Researcher: The target is a MutR-family positive transcriptional regulator from Streptococcus: MTLKHYLVKCHQLEAAFPSQKFYKLNTIIVRALIYQCNQQEKIAKKDVQFLVDYLFSVDEWGRYELWLFTYGASLMTNSMVETFACEMISRTQFYQEIPENRHLVNQMLFNIINVCIERSHFSLAFKLLNYADNLKQNETDLFMRNAIKYCRGYYLFKTGNLSGLQVMEKCAEVMIFLECHSIAQQMLDRISELKQEASHMQKELTHL

The starting design is a 67-residue minibinder: MSFLFMFLQLALEGAYEAKQAIKPRKRRDDDDDDDEDDEFYEANEEFFEILIELVEALLRILEKQRR

This is the structural model for those sequences.
């Protein structure tokens, strides 16, 4: 069974209900997720434009629009991501007063920060990291507090401060201590990849 | 594959929470479903089921690739 099985299901629903924009939007998000895992799957520019046009058409974003932005941002230009992210973080009441919205906002921040760092869009990544620090997370939101610190460590590393790896290692140690072994291993694997990247770049520079 | 495993783990939790968030919250005495509301909820409930299965499949693929 291939990942295309899930796209076939989405396309069948879209074909059955062609006037319902939600099936088309949902298909676009499935493609976005597959694209992040396997860059052989390409997204048509018209479909990206359909998603962007929908998000612009909504005056007040609800949870669905926040979700669409979170998982569709990998398809958007840096300019578009910045426009939506800045609009989203300028609106405080919806995102702070209801616990379910705080969870969605935190997931959005985590995903968009990572998209920014991957694209070297460091100015927006820095702005979003500072916004996340100022959200006044509950003391008991341990996972998200640790995840944002991990993202900041990654930001530091990608902007040339290798001490960022030590921050990321501390975040992995927190997960190990809490016996979150699957997440801890994922964090450690990523740290190992970054250490190899740093070592490789150092070897390339010594040949100059 | 920068944060992809952790991204997908959060996406799985997010899909579960988004499925609940898309279901009708009571809007001012809106206990009755109209046809558009029913189609919206049905479309997104089935979508989030597809999404959960997809993310689980992606996590298994990425786990195998991380030998």
């Amino acid at each position: 069974m291939t990942l295309k099985h899930y796209l076939v299901k989405c396309h069948q629903l879209e074909a059955a209900f062609p006037s319902q924009k939600f099936y088309k939007l949902n298909t676009i998000i499935v493609r976005a997720l597959i694209y992040q895992c396997n860059q052989q799957e390409k997204i048509a520019k018209k479909d990206v434009q359909f998603l962007v046009d929908y998000l612009f058409s909504v005056d007040e974003w609800g949870r669905y629009e926040l979700w669409l932005f979170t998982y569709g941002a990998s398809l958007m230009t840096n300019s578009m991501v910045e426009t939506f992210a800045c609009e989203m973080i300028s609106r405080t009441q919806f995102y702070q007063e209801i616990p379910e919205n705080r969870h969605l906002v935190n997931q959005m921040l985590f995903n968009i920060i990572n998209v920014c760092i991957e694209r070297s869009h460091f100015s927006l990544a820095f702005k979003l990291l500072n916004y996340a620090d100022n959200l006044k997370q509950n003391e008991t939101d341990l996972f998200m507090r640790n995840a944002i610190k991990y993202c900041r460590g990654y930001y530091l590393f990608k902007t040339g401060n290798l001490s960022g790896l030590q921050v990321m290692e501390k975040c992995a140690e927190v997960m190990i201590f809490l016996e979150c072994h699957s997440i801890a291993q994922q964090m450690l694997d990523r740290i190992s990849e970054l250490k190899q990247e740093a070592s490789h770049m150092q070897k390339e520079l010594t040949h100059l | 594959m920068s944060f992809l495993f952790m991204f997908l783990q959060l996406a799985l939790e997010g899909a579960y929470e988004a499925k609940q968030a898309i279901k009708p919250r009571k809007r001012r005495d809106d206990d009755d479903d109209d046809d558009e509301d029913d189609e919206f909820y049905e479309a997104n409930e089935e979508f989030f089921e597809i999404l959960i299965e997809l993310v689980e499949a992606l996590l298994r693929i990425l786990e195998k690739q991380r030998r």

Where does it sit?

Modeller: Binder helix 1 lies against the target's Tyr71, Phe110, Phe143 and Tyr150. Helix 2 reaches target Phe22, and helix 3 covers target Tyr6, Val30 and Trp67. All structures and outcomes here are computed, with no assay behind them.

Researcher: F3Q with I61A: gain, loss, or wash?

Modeller: A predicted wash, so the start remains the parent. In helix 1, Phe3 rests against target Asn114, Tyr150 and Tyr154; glutamine keeps only Tyr150 but hydrogen-bonds to it. In helix 3, the shorter Ala61 loses target Leu3. New polar contacts, including binder Glu17 to target His103, may offset the lost packing.

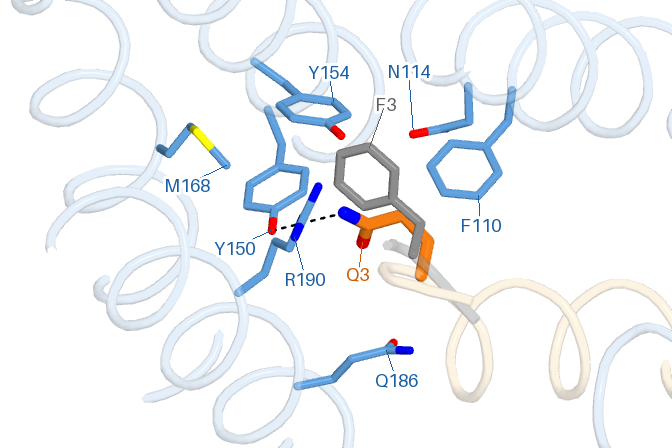
F3Q near target Asn114, Tyr150 and Tyr154, with the old side chain gray, the new one orange and target residues blue. Throughout, dashed lines are the polar contacts of just the one model drawn; the discussion ignores those that don't recur across predictions.

Researcher: Does the F3W, F40Y, F47L variant bind more tightly or more loosely than the parent?

Modeller: Neither; it is predicted to bind about as well. Trp3 trades the target's tyrosines for Glu118. In helix 2, Tyr40 adds a hydrogen bond to target Glu65, while Leu47 in helix 3 exchanges target Val30 and Trp67 for Tyr64. The pose also shifts, blurring individual effects.

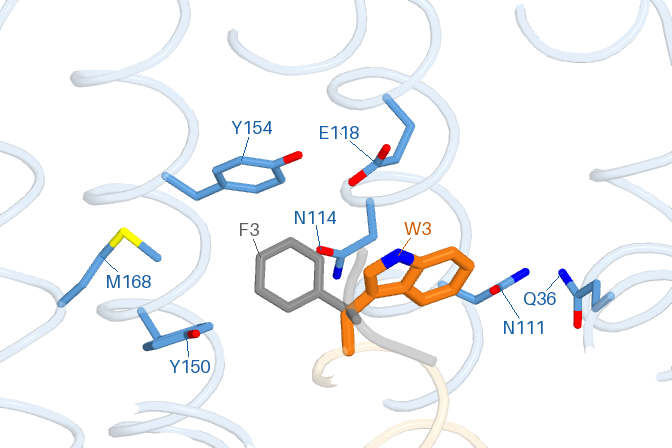
F3W near target Asn114, Glu118, Tyr150 and Tyr154.

Researcher: Would S2A with E53R leave binding unaffected?

Modeller: Yes, essentially, in the prediction. Ala2 touches target Arg190 as serine does. Arg53 in helix 3 keeps target Tyr6 but loses glutamate's salt bridge to Lys9, suggesting that this bridge is dispensable.

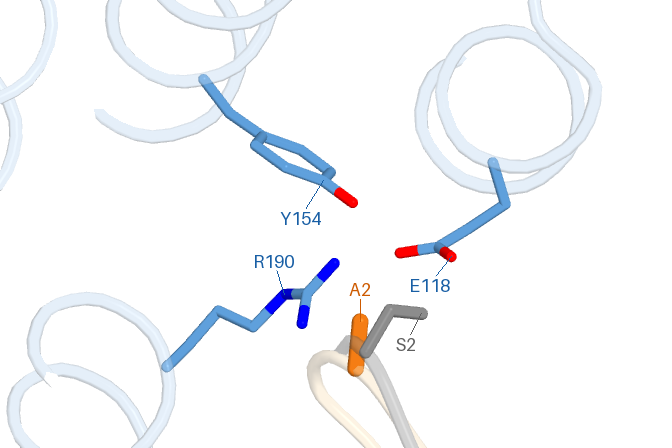
S2A near target Glu118, Tyr154 and Arg190.

Researcher: Is S2A with F3P bad news for binding?

Modeller: Neither good nor bad, as modelled. Ala2 adds target Gln186, while Pro3 retains only target Asn114. The binder's Phe3 ring apparently contributes little, and proline is often tolerated at the start of a helix.

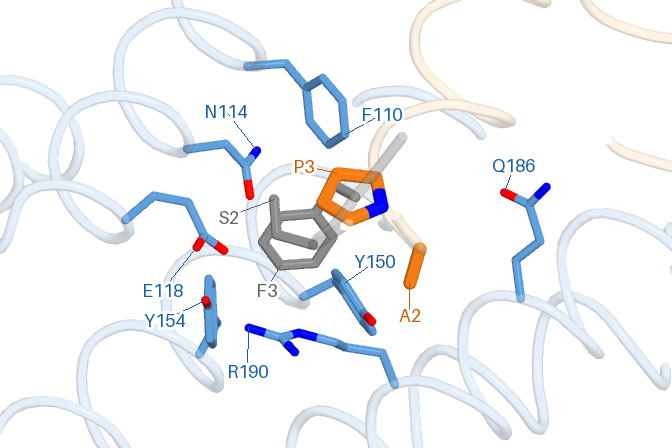
F3P and S2A near target Asn114, Gln186 and Arg190.

Researcher: Up, down, or flat for L10M with A43G?

Modeller: Predicted binding goes far up, making this the parent. Like leucine, Met10 in helix 1 contacts target Phe110 and Phe143, but it adds packing against Gln107 and backbone hydrogen bonds to His103 and Gln107. In the loop, Gly43 replaces packing against target Tyr23 with a backbone hydrogen bond. Flexible methionine and a freer loop may seat the binder better, though neither substitution is isolated.

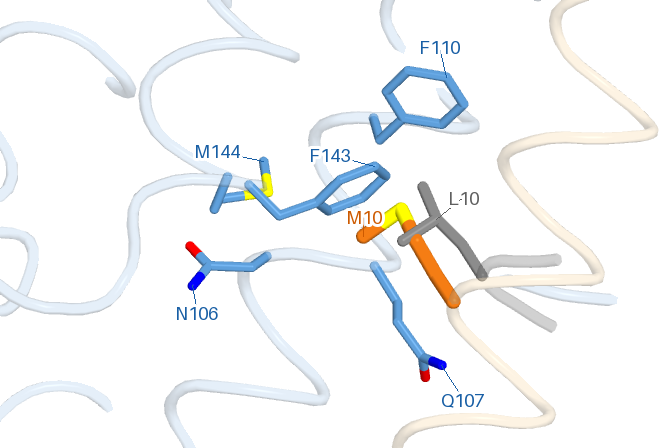
L10M near target Gln107, Phe110, Phe143 and Met144.

Researcher: S2A, F3E and R66S together: gain, loss, or wash?

Modeller: A predicted gain, and all three carry forward. Unlike phenylalanine, Glu3 forms a salt bridge with target Arg190 and a hydrogen bond with Tyr150, which may outweigh repulsion from the target's nearby Glu118. Ala2 adds target Gln186. In the tail, Ser66 hydrogen-bonds to that glutamine, giving up arginine's salt bridge to target Asp189.

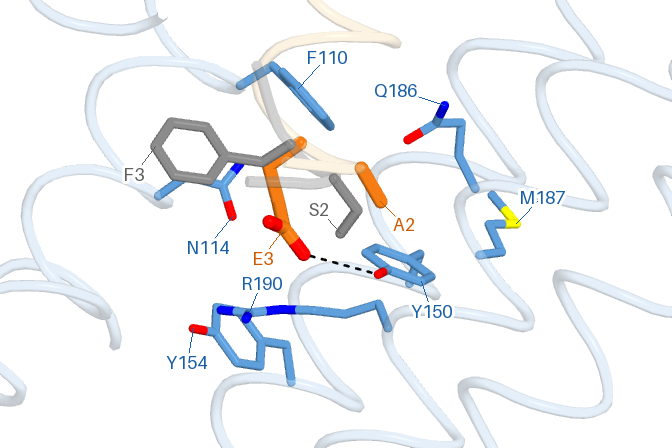
F3E and S2A near target Tyr150, Gln186 and Arg190.

Researcher: Tighter or looser with F7M and A11L?

Modeller: Neither; expected binding is about the same. In helix 1, Met7 keeps target Tyr71 and Asn111 but loses Thr70, Gln107 and Phe110. Where Ala11 only grazes the target, Leu11 reaches its Leu33 and Tyr71, perhaps compensating for the missing ring.

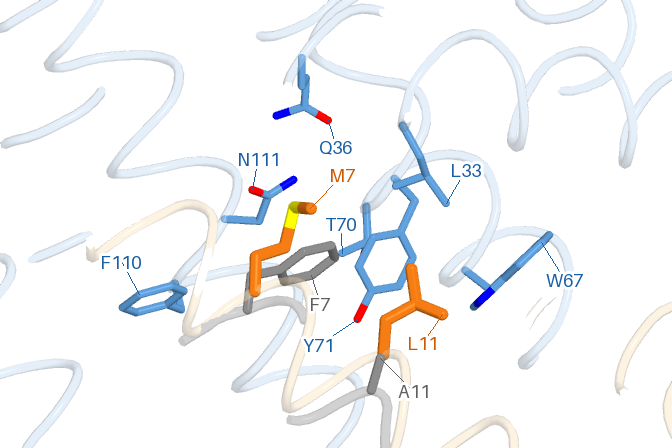
F7M and A11L near target Leu33, Tyr71 and Phe110.

Researcher: Is binding unaffected by E17D, E36Q and L62F?

Modeller: No, it is predicted to drop. The shorter Asp17 in helix 1 loses target Glu100, and Gln36 in helix 2 merely brushes target Gln20. Phe62 in helix 3 repeats leucine's contacts with target Cys37 and Gln186, while binder Ser66 loses its hydrogen bond. The contacts single out no cause.

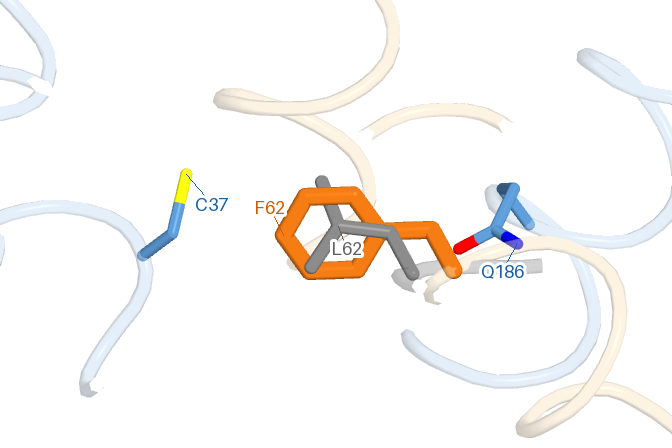
L62F near target Cys37 and Gln186.

Researcher: Are G14S, P24M and L51V together bad news?

Modeller: Yes, predicted binding weakens. The loop's Pro24 lies against target Phe22 and Tyr64, whereas methionine finds no lasting partner. Val51 in helix 3 loses light contact with target Leu33 and Trp67, and Ser14 in helix 1 only skims the surface. Losing proline's packing and rigidity may contribute.

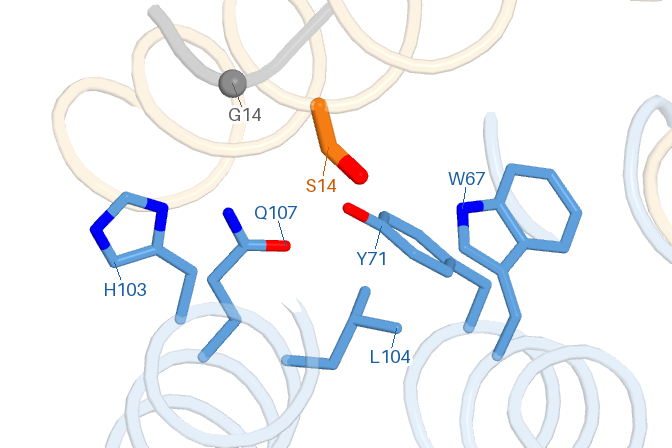
G14S near target Tyr71, His103 and Gln107.

Researcher: Up, down, or flat for F7L with L54N?

Modeller: Far down in the prediction, and the binder can no longer be placed reliably. In the parent, Phe7 sits among target Thr70, Tyr71 and Phe110, and Leu54 in helix 3 among target Tyr6, Val30, Leu33 and Ile34. Polar asparagine probably suits that hydrophobic patch poorly, but its effect cannot be separated from losing the ring.

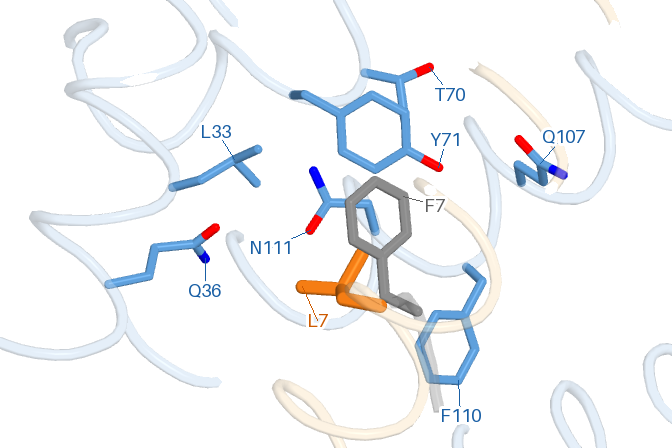
F7L near target Thr70, Tyr71, Phe110 and Asn111.

Researcher: F5Y, D37A and E39R: gain, loss, or wash?

Modeller: A computed gain, giving a new parent. In helix 2, Asp37 has no stable contact, whereas alanine nestles against target Phe22 and Tyr64. Binder Asp38 also gains hydrogen bonds to the backbone of target Arg63 and Tyr64. Arg39 loses target Phe17, and Tyr5 in helix 1 keeps target Ser182, Ile183 and Gln186. Removing negative charge may help helix 2 settle onto the aromatic patch.

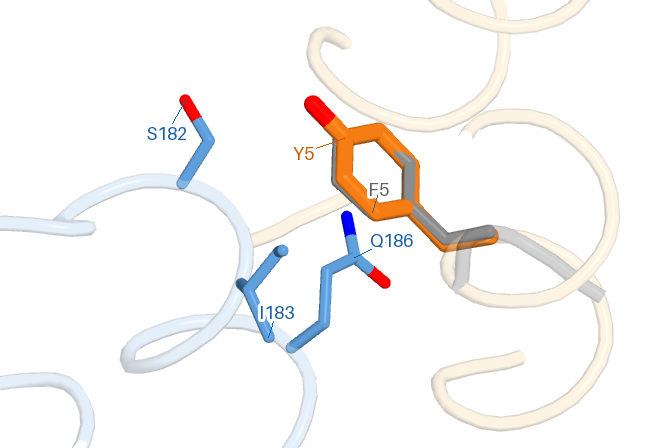
F5Y near target Ser182, Ile183 and Gln186.

Researcher: Does L4F with A11L bind more tightly or more loosely?

Modeller: More loosely, by prediction. Phe4 in helix 1 keeps leucine's partners, target Gln36 and Cys37. Leu11 adds target Leu33, while binder Glu3 loses packing against target Arg190. The extra bulk may disturb how the helix sits.

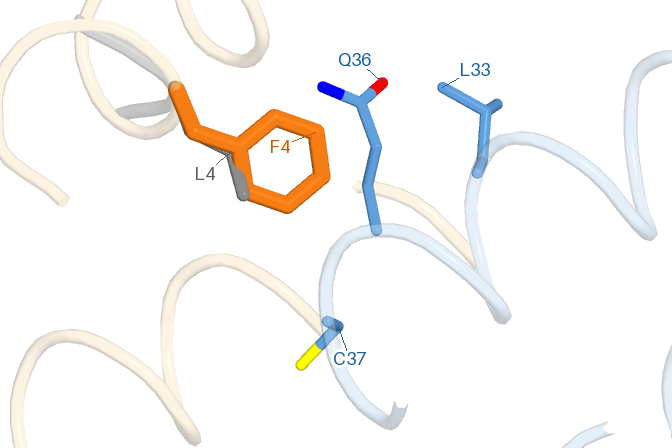
L4F near target Leu33, Gln36 and Cys37.

Researcher: Would L4F, A11L and F40H leave binding unaffected?

Modeller: No, modelled binding falls. Phe4 adds target Leu33, and Leu11 stays on target Tyr71. Phe40 spans target Gln20, Phe22, Tyr23, Asn26 and Tyr64, but histidine keeps only Tyr23, and binder Ala37 loses its packing. That looks costly, although the other two substitutions fare worse than the parent even without it.

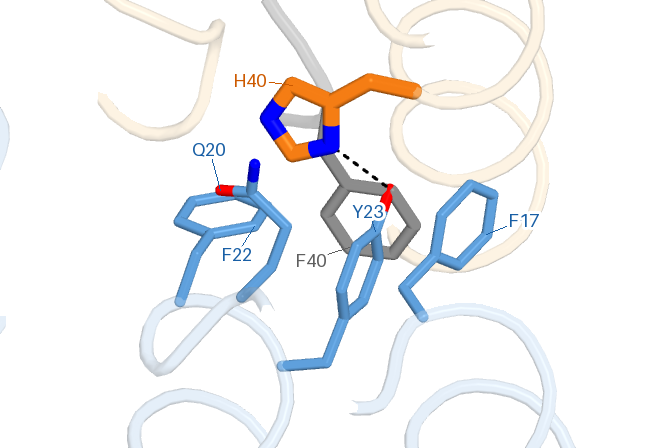
F40H near target Gln20, Phe22 and Tyr23, with the old binder laid onto the new pose.

Researcher: Is L4F with Q65R bad news?

Modeller: Neither good nor bad, as predicted. Phe4 adds target Leu33. Near the end of helix 3, Arg65 hydrogen-bonds to the backbone of target Cys37, where glutamine has no regular partner. These extra contacts bring no evident benefit.

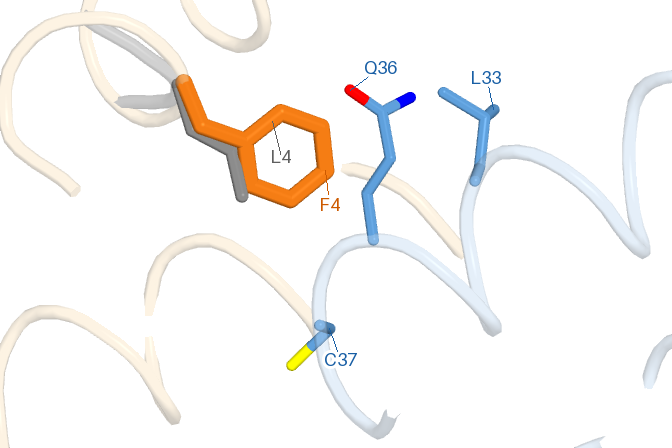
L4F beside target Leu33, Gln36 and Cys37.

Researcher: Up, down, or flat for L4F, A11L and G14D?

Modeller: Down, as computed. Phe4 adds target Leu33, Leu11 adds target Leu33 and Trp67, and Asp14 hydrogen-bonds to target Gln107, which glycine hardly reaches. These gains do not explain the decline.

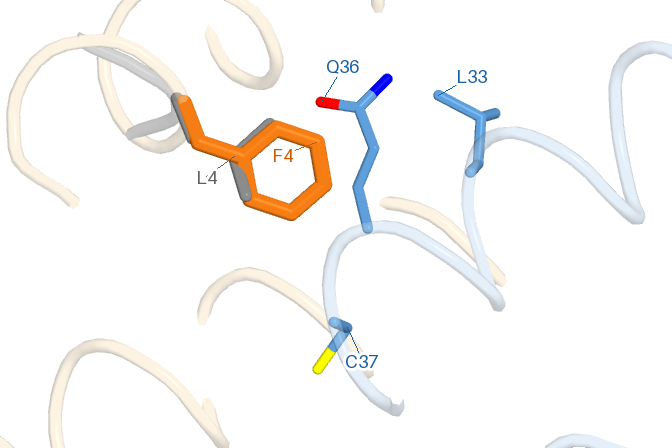
L4F with target Leu33, Gln36 and Cys37.

Researcher: M1S with L4F: gain, loss, or wash?

Modeller: A predicted wash. Either N-terminal residue just grazes target Gln186, and Phe4 keeps target Gln36 and Cys37. L4F is thus tolerated in both variants lacking A11L, which implicates Leu11 in the losses. Since A11L is tolerated with F7M, the trouble may be crowding alongside the binder's Phe4 or Phe7.

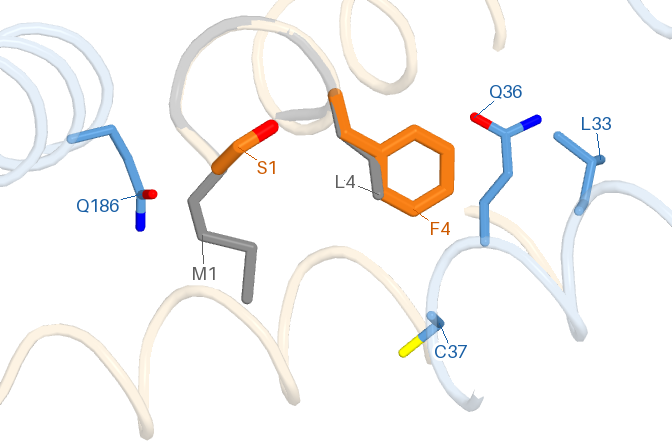
L4F and M1S near target Gln36, Cys37 and Gln186.

Researcher: Which design is best overall?

Modeller: The one carrying S2A, F3E, F5Y, L10M, D37A, E39R, A43G and R66S, predicted to bind far better than the start, with a confidently modelled interface: MAELYMFLQMALEGAYEAKQAIKPRKRRDDDDDDDEADRFYEGNEEFFEILIELVEALLRILEKQSR

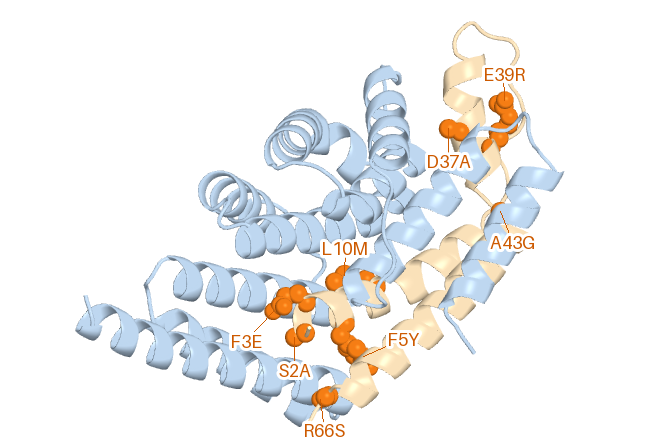
The final complex, target pale blue and binder pale orange, with side chains that differ from the start as orange spheres.

Researcher: What does this target want from a binder?

Modeller: The predictions favor hydrophobic anchors on all three helices. Helix 1 sets Phe7 against target Tyr71 and Phe110, and flexible Met6 and Met10 against target Phe110 and Phe143. Helix 2 offers small Ala37 and aromatic Phe40 to target Phe22 and Tyr64, with Gly43 in the following loop. Helix 3 lays Phe47, Leu54 and Leu58 over target Trp67, Val30 and Leu33. Binder position 3 is tolerant, with glutamate a plausible match for target Tyr150 and Arg190.

They disfavor Leu7 combined with polar Asn54, enlarging binder positions 4 and 11 together, and the variants that shorten Glu17 or replace Pro24. Because the substitutions come in groups, each single-position preference remains an inference.